The target is a RusA family crossover junction endodeoxyribonuclease.

Target sequence: MISFFVPGTPAGQGSKTFYGKGRMAESSKKLKPWRDEVTRVAKLHALDAPIDLPVRVYATFWIERPGRPKFADYPATPFDLDKLCRGVGDALQQSGLLKDDSRIVTWVAKKRWALDTPGASISIEPVTPAD

Starting antibody Fv, with each chain numbered sequentially: VH: QVQLQQSGPELVKPGVSVKISCKASGYNFKYFYMYWVKQRPGQGLEWIGWINPGNGKTKYNEKFKGKATLTADTSSSTASMQLSSLTSEDSAVYFCARYSLAGKSYWGQGTSVTVSS VL: DIVLTQSPASLAVSLGQRATISCRASESVSQPLLEFMNWYQQKPGQPPKLLIYRLDDLASGIPARFSGSGSRTDFTLTINPVEADDVATYYCQQDLNGKMTFGSGTKLEIK

A model of the two together, with the target as the first chain:
Amino acid sequence: MISFFVPGTPAGQGSKTFYGKGRMAESSKKLKPWRDEVTRVAKLHALDAPIDLPVRVYATFWIERPGRPKFADYPATPFDLDKLCRGVGDALQQSGLLKDDSRIVTWVAKKRWALDTPGASISIEPVTPAD
Amino acid sequence: QVQLQQSGPELVKPGVSVKISCKASGYNFKYFYMYWVKQRPGQGLEWIGWINPGNGKTKYNEKFKGKATLTADTSSSTASMQLSSLTSEDSAVYFCARYSLAGKSYWGQGTSVTVSS
Amino acid sequence: DIVLTQSPASLAVSLGQRATISCRASESVSQPLLEFMNWYQQKPGQPPKLLIYRLDDLASGIPARFSGSGSRTDFTLTINPVEADDVATYYCQQDLNGKMTFGSGTKLEIK
């Protein structure tokens, strides 16, 4: 298994124009730096060839806690967890660590309030049927 | 089924080297780090290092730099550790281990190394 | 390098009671690294067995009477209720920047 932490502000594939032009532009500004950082860190873990097998990906997104969170125990606010996972999947593929993000057959993902450093803990390994 | 089969016990004299093998089966060997752990009789667990079989990258506990050398052969699905310049302090059981994100950990049966003069 | 000091070094607990094993890190473990806190059980003549991974997740096949918790420097393994099969030595383990550290170990016996 390959495991690493990416510091930064997690951002998901942006919502459509629901947020208006200014909000959509702001989402694009957040997504690209985040996805580039995930790609950069993942590339440091690249193998002799991209993984081209069914894989499980484990991802914990550590979200910066606001001063007055709408939900005290969990970051049940934007971004949506599935959008965060899509961003990681794209970055894993772009990094050359994973051949194609369609190889991801299992996501184990969660959002938690960051205690210290916002970011994502990411791990990837081929599925072993005996496991 | 996942198995890690280690080579047999070694009884050796001080100053020589020994090579311990760990043959893996039942999983995609090159995609999982192989960990090596030392345990002296009646004592705790001590990490030696790991190897990434997919790219040959290694990391060592500073205490074992110069003592242990980790290699992996993907064609035979075998990880190996060489211990050099053996002393009585190297007498221990040595384990190889593979960890999975599915909450699974597989350990070899252990290889006993006894260094006696 | 981080040092993990366990306490007590040994303890005796009656069947059906709670056992609490502490692991103290020499440096504060930042929140992203909490996912690399693990606990192992080892019986004599056997390799270690994973109990808890990612701080508080149960390993495959481990009963819910085992639990892990903690943050910063203080980490705890709890066994409740203790059963006869739990006689073993327990180790905490941290992976920091790819460097693995085991705790000093805690031997559990039945009173």

All structures and outcomes here are model predictions, and experiments might show something different.

## Trial 1: L:E35L

The light-chain swap L:E35L leaves the modelled interface about the same. (Binder residues carry H: or L:, and target residues have no prefix.) In CDR-L1, the glutamate rests against T60 and hydrogen-bonds to it. Leucine gives up that bond but touches both T60 and W62, perhaps an even trade. The starting design remains the parent sequence.

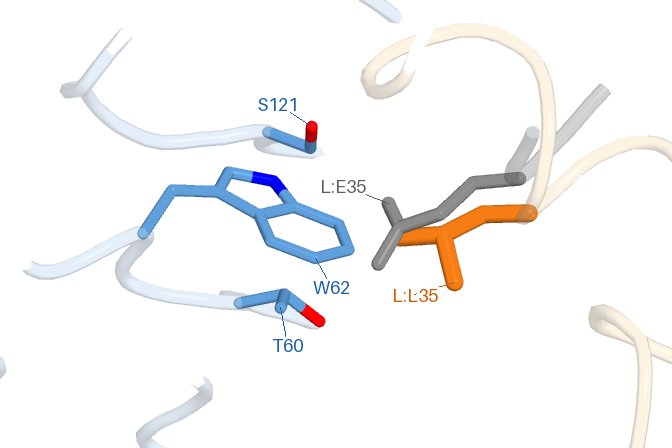
L:E35L beside T60, W62 and S121, with the old side chain gray, the new one orange and target residues blue. Each close-up shows one of several predicted models, with close polar atoms joined by dashes; only those that persist from model to model count as bonds in the text.

## Trial 2: H:Y27E, H:S100R, H:Y106R

With H:Y27E, H:S100R and H:Y106R together, the modelled interface is essentially unchanged, and none is kept. H:E27 leaves T128, and the CDR-H3 arginines lose the hydrogen bonds from H:S100 to E125 and D131 and from H:Y106 to D131. The H:R98 salt bridge to D131 also goes. New links may compensate, including an H:A102 backbone bond to E125 and an L:E35 salt bridge to K110.

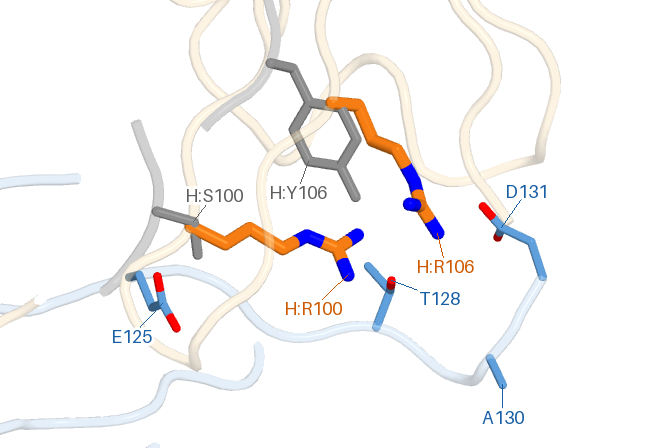
H:S100R and H:Y106R with target E125, T128, A130 and D131.

## Trial 3: H:F32Y

The modelled interface deteriorates with H:F32Y in CDR-H1. Both rings lie against M1, E125 and P126, and tyrosine adds a hydrogen bond to the P126 backbone. Nearby, H:K104 gains bonds to the target backbone while H:S100 loses its bond to D131. These contacts do not clearly explain the decline. Phenylalanine stays.

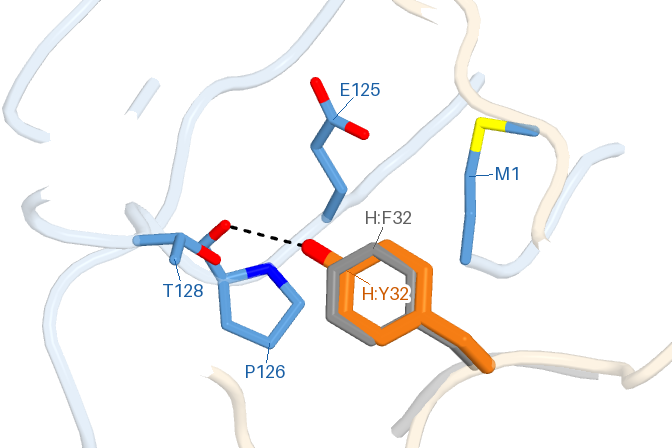
H:F32Y with target M1, E125, P126 and T128.

## Trial 4: H:N52Y

H:N52Y, in CDR-H2, makes little difference to the modelled interface. Asparagine only grazes L47, whereas the larger tyrosine settles against I2 and L47. An aromatic ring suits such nonpolar neighbours, but the added contact brings no evident benefit, and the swap is dropped.

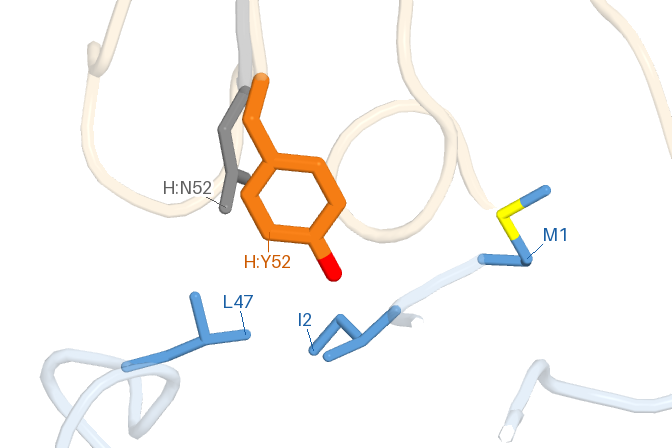
H:N52Y with target M1, I2 and L47.

## Trial 5: H:Y27F, H:Y35G, L:S30N

Combining H:Y27F, H:Y35G and L:S30N leaves the modelled interface roughly level. H:F27 still meets T128 without the hydroxyl, H:35 has no lasting target contact in either form, and L:N30 brushes D116 as serine does. Elsewhere, L:D56 gains salt bridges to K110 and R112, while H:S100 loses its bond to D131. The parent sequence stands.

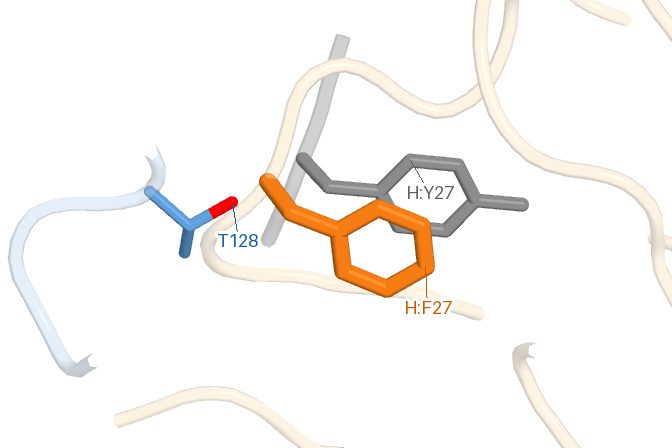
H:Y27F beside target T128.

## Trial 6: H:A102K

With H:A102K in CDR-H3, the modelled interface improves. Alanine scarcely reaches R56, E125 and D131, while lysine lies against R56 and D131, and H:K104 gains a hydrogen bond to the A130 backbone. The new positive charge sits close to that of R56, but the longer side chain's packing and the acidic neighbours plausibly outweigh the repulsion. This variant becomes the parent sequence.

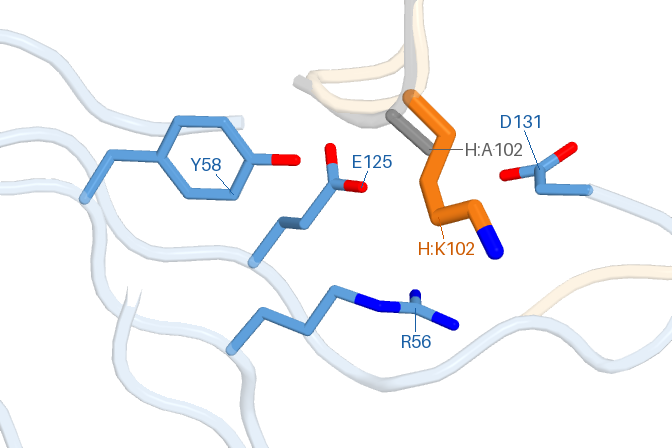
H:A102K with target R56, Y58, E125 and D131.

## Trial 7: H:Y31F

H:Y31F removes a hydroxyl from CDR-H1, and the modelled interface deteriorates sharply. Tyrosine sits against the nonpolar patch of L47, I51, L53 and P126, but the phenylalanine variant cannot be placed reliably on the target. Since the ring survives, the old contacts do not explain so large an effect. The swap is discarded.

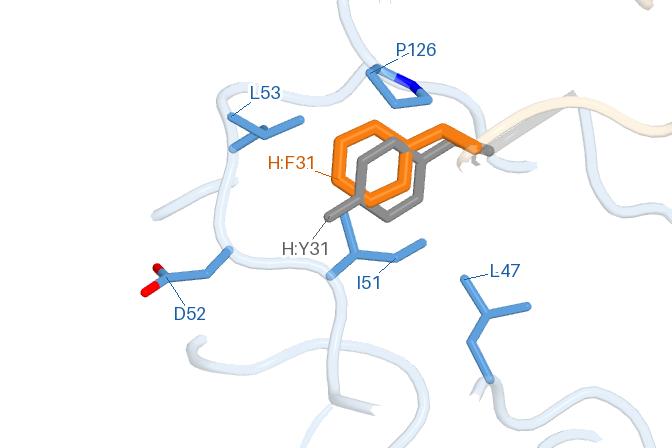
H:Y31F laid onto the earlier design's pose, with target L47, I51, L53 and P126.

## Trial 8: H:F32A, H:S100R, L:S30R

Under H:F32A, H:S100R and L:S30R, the modelled interface deteriorates, so the parent sequence is retained. Alanine loses the ring's contacts with E125 and P126, H:R100 merely skims E125 where serine bonds to E125 and D131, and L:30 remains marginal at D116. H:Y31 also comes away from L47, I51 and P126. Removing the ring may loosen CDR-H1, though no swap is tested alone.

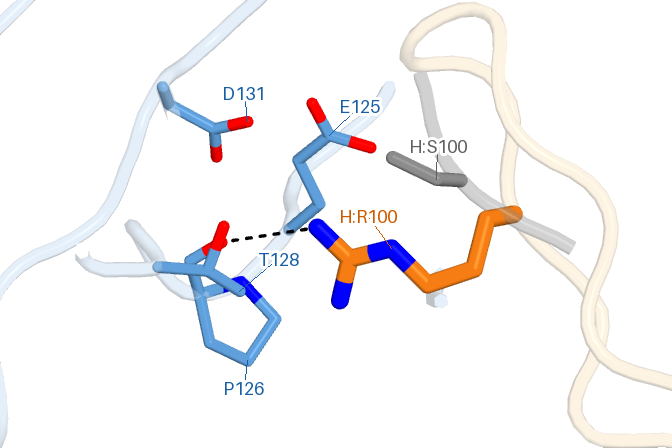
H:S100R with target E125, P126, T128 and D131.

## Trial 9: H:Y99W, L:F36R, L:R54E

The modelled interface deteriorates severely with H:Y99W, L:F36R and L:R54E. Beforehand, H:Y99 lightly touches M1 and E125, L:F36 grazes S3, and L:R54 sits near the like charge of K110. Reversing that charge looks attractive on paper, yet the variant has no dependable pose, and the cause cannot be assigned to one swap. All three are dropped.

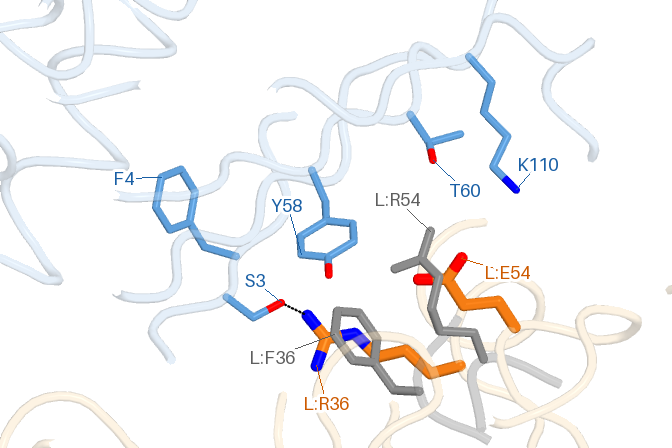
L:R54E and L:F36R with target S3, F4, Y58, T60 and K110.

## Trial 10: L:D95Y

L:D95Y, in CDR-L3, improves the modelled interface and joins the parent sequence. Aspartate makes no sustained target contact, and tyrosine only just reaches M1, while L:E35 loses a contact with W62. Replacing a charge with a ring near methionine may help, but such a faint contact explains little.

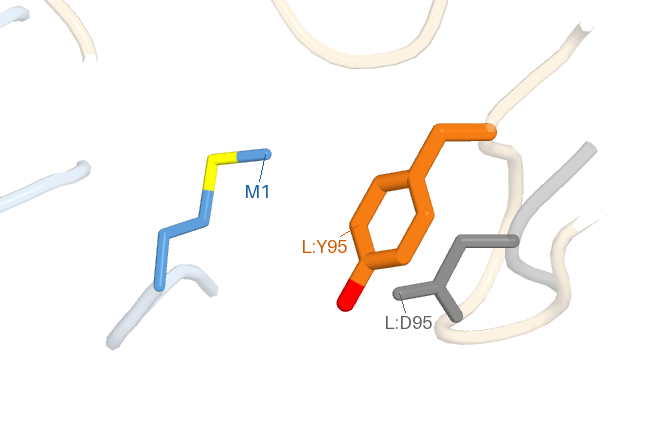
L:D95Y beside target M1.

## Trial 11: H:Y31N, H:S100T, L:L34E

After H:Y31N, H:S100T and L:L34E, the modelled interface improves, and all three are carried forward. H:N31 retains only L53 from the tyrosine's patch, H:T100 bonds to E125 but not D131, and L:E34 reaches W62, where leucine has no regular partner.

The binder also shifts. CDR-H1 and CDR-H2 lose links to D48, and H:F32 trades E125 for T128, while L:Q31 meets F5 and L:E35 forms a salt bridge with K110. The gain may come from this repositioning as a whole. Despite trial 7, tyrosine at H:31 is replaceable in this combination.

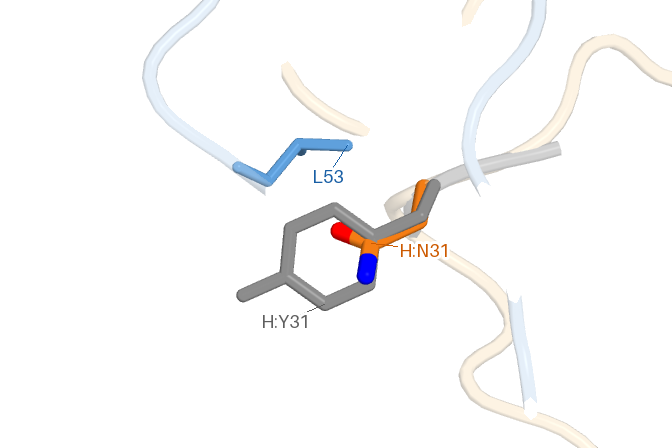
H:Y31N beside target L53, with the old binder laid onto the new pose.

## Trial 12: H:R98T, L:P32L, L:Y95W

When H:R98T, L:P32L and L:Y95W are combined, the modelled interface deteriorates greatly. In the parent sequence, H:R98 pairs with the charge of D131, L:P32 rests on F5 and W62, and L:Y95 touches M1 and S3 while bonding to the M1 backbone. The variant yields no trustworthy pose and is set aside. Losing the charge, the proline's rigidity or the hydroxyl could each contribute.

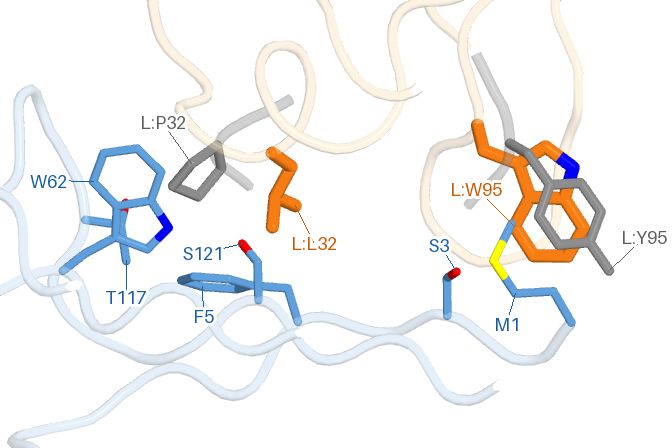
L:P32L and L:Y95W with target M1, S3, F5 and W62.

## Trial 13: L:R54V

On its own, L:R54V in CDR-L2 makes the modelled interface deteriorate steeply. Arginine lies against Y58, while the short, branched valine holds no target contact. Reaching that aromatic ring appears to matter more than relieving the repulsion from K110, a reading also compatible with the glutamate in trial 9. Arginine stays.

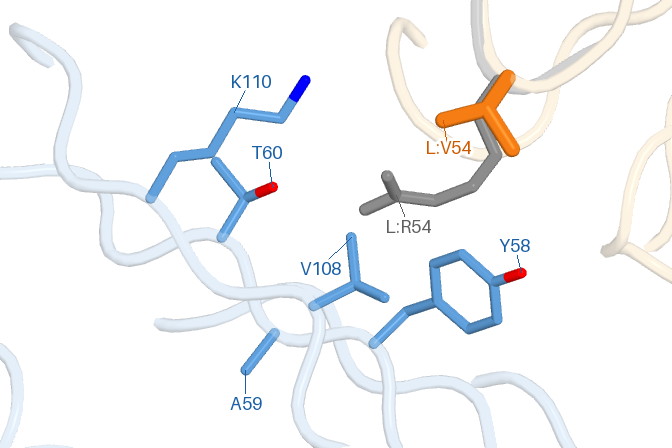
L:R54V with target Y58, T60, V108 and K110.

## Trial 14: H:Y99I, H:G103E, L:K99E

The modelled interface improves with H:Y99I, H:G103E and L:K99E, giving a new parent sequence. Where glycine makes no stable contact, H:E103 forms a salt bridge with R56 and a hydrogen bond to T128, although it approaches the like charge of E125. H:I99 gives up the tyrosine's contact with M1, and L:99 has no consistent partner either way.

Meanwhile, L:Y53 meets Y58, L:P32 leaves W62, and L:Y95 exchanges its bond to M1 for bonds to S3 and S123. Pairing with R56 is an appealing explanation, but the credit belongs to the set.

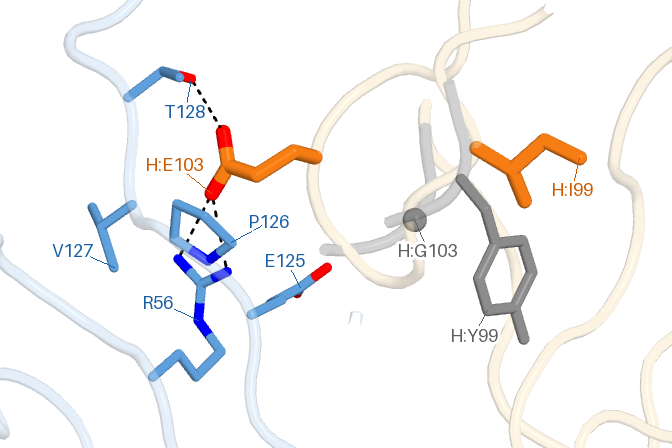
H:G103E and H:Y99I near target R56, E125 and T128, with the old binder laid onto the new pose.

## Trial 15: L:E35V, L:D56G, L:L96A

With L:E35V, L:D56G and L:L96A, the modelled interface deteriorates drastically, and none is retained. L:E35 by now touches T60 and S121 and forms salt bridges with K110 and R112, L:D56 brushes K110, and L:L96 leans on F4. The replacements lose all of this, the binder moves, and L:Y53 leaves Y58. Removing acids beside a basic patch is a plausible cost, though it is not isolated here. The tolerated L:E35L of trial 1 has no such bridges to lose.

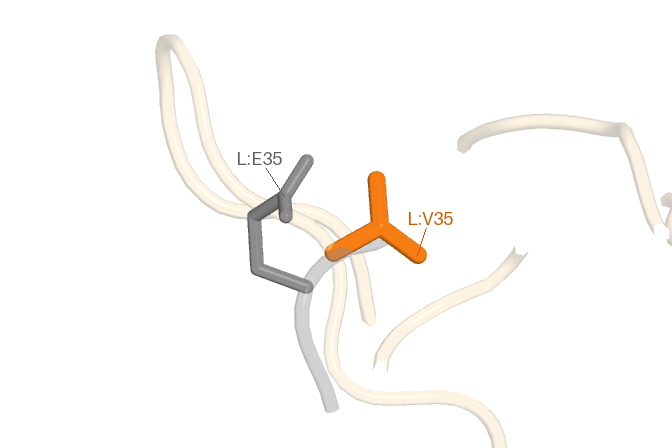
L:E35V, with the old binder laid onto the new pose.

## Trial 16: H:Y35A

H:Y35A, in CDR-H1, causes the modelled interface to deteriorate sharply and is not kept. Tyrosine only grazes M1, yet with alanine L:Y53 leaves Y58 and L:Y95 trades its backbone bond to S3 for a bond to M1. The ring may support the neighbouring light chain. Because glycine is tolerated here in trial 5, any such role would depend on the surrounding sequence and pose.

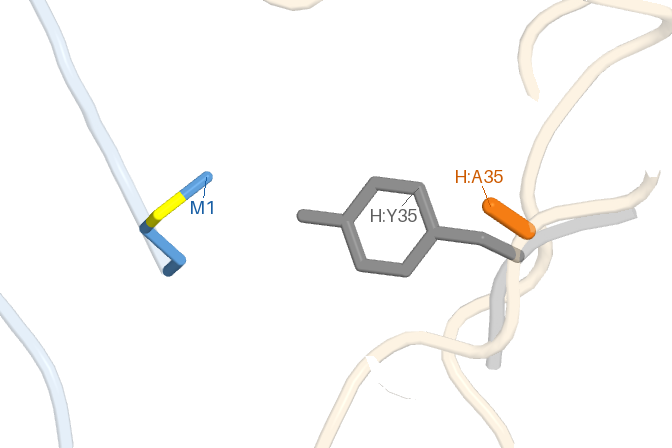
H:Y35A beside target M1.

## The design and its target

The best design is the parent sequence from trial 14, whose modelled interface is confidently predicted and greatly improved over the start. It carries H:Y31N, H:Y99I, H:S100T, H:A102K, H:G103E, L:L34E, L:D95Y and L:K99E.

Final sequence: VH: QVQLQQSGPELVKPGVSVKISCKASGYNFKNFYMYWVKQRPGQGLEWIGWINPGNGKTKYNEKFKGKATLTADTSSSTASMQLSSLTSEDSAVYFCARITLKEKSYWGQGTSVTVSS VL: DIVLTQSPASLAVSLGQRATISCRASESVSQPLEEFMNWYQQKPGQPPKLLIYRLDDLASGIPARFSGSGSRTDFTLTINPVEADDVATYYCQQYLNGEMTFGSGTKLEIK

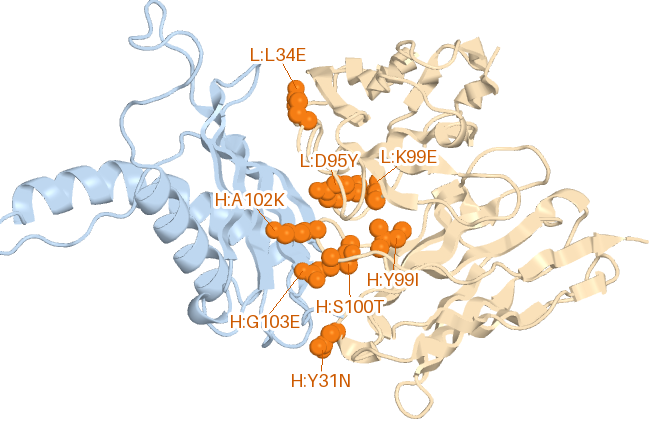
The final complex, with the target pale blue, the binder pale orange and side chains that differ from the start as orange spheres.

In the heavy chain, the predictions favor a CDR-H3 that reaches the target's strands around R56, Y58 and E125. Nonpolar H:L101 covers M1 and Y58, long H:K102 lies along R56, and both bond to E125 through their backbones. Acidic H:E103 complements R56. In CDR-H1, phenylalanine is the preferred residue at H:32, against P126 and T128.

In the light chain, they favor arginine at L:54 against Y58, an acid at L:35 facing K110 and R112, and tyrosine at L:95 beside M1, S3 and S123. Nonpolar L:P32 and L:L96 meet F5 and F4 respectively, the CDR-L3 backbone bonds to S3, and framework L:R72 pairs with D116, although these roles are not tested singly.

The predictions argue against shortening L:R54, trimming H:Y35 in the final pose, placing phenylalanine at H:31 or tyrosine at H:32, and probably against stripping the acids that face K110 and R112. They tolerate a nearby like charge when the same side chain also makes useful contacts.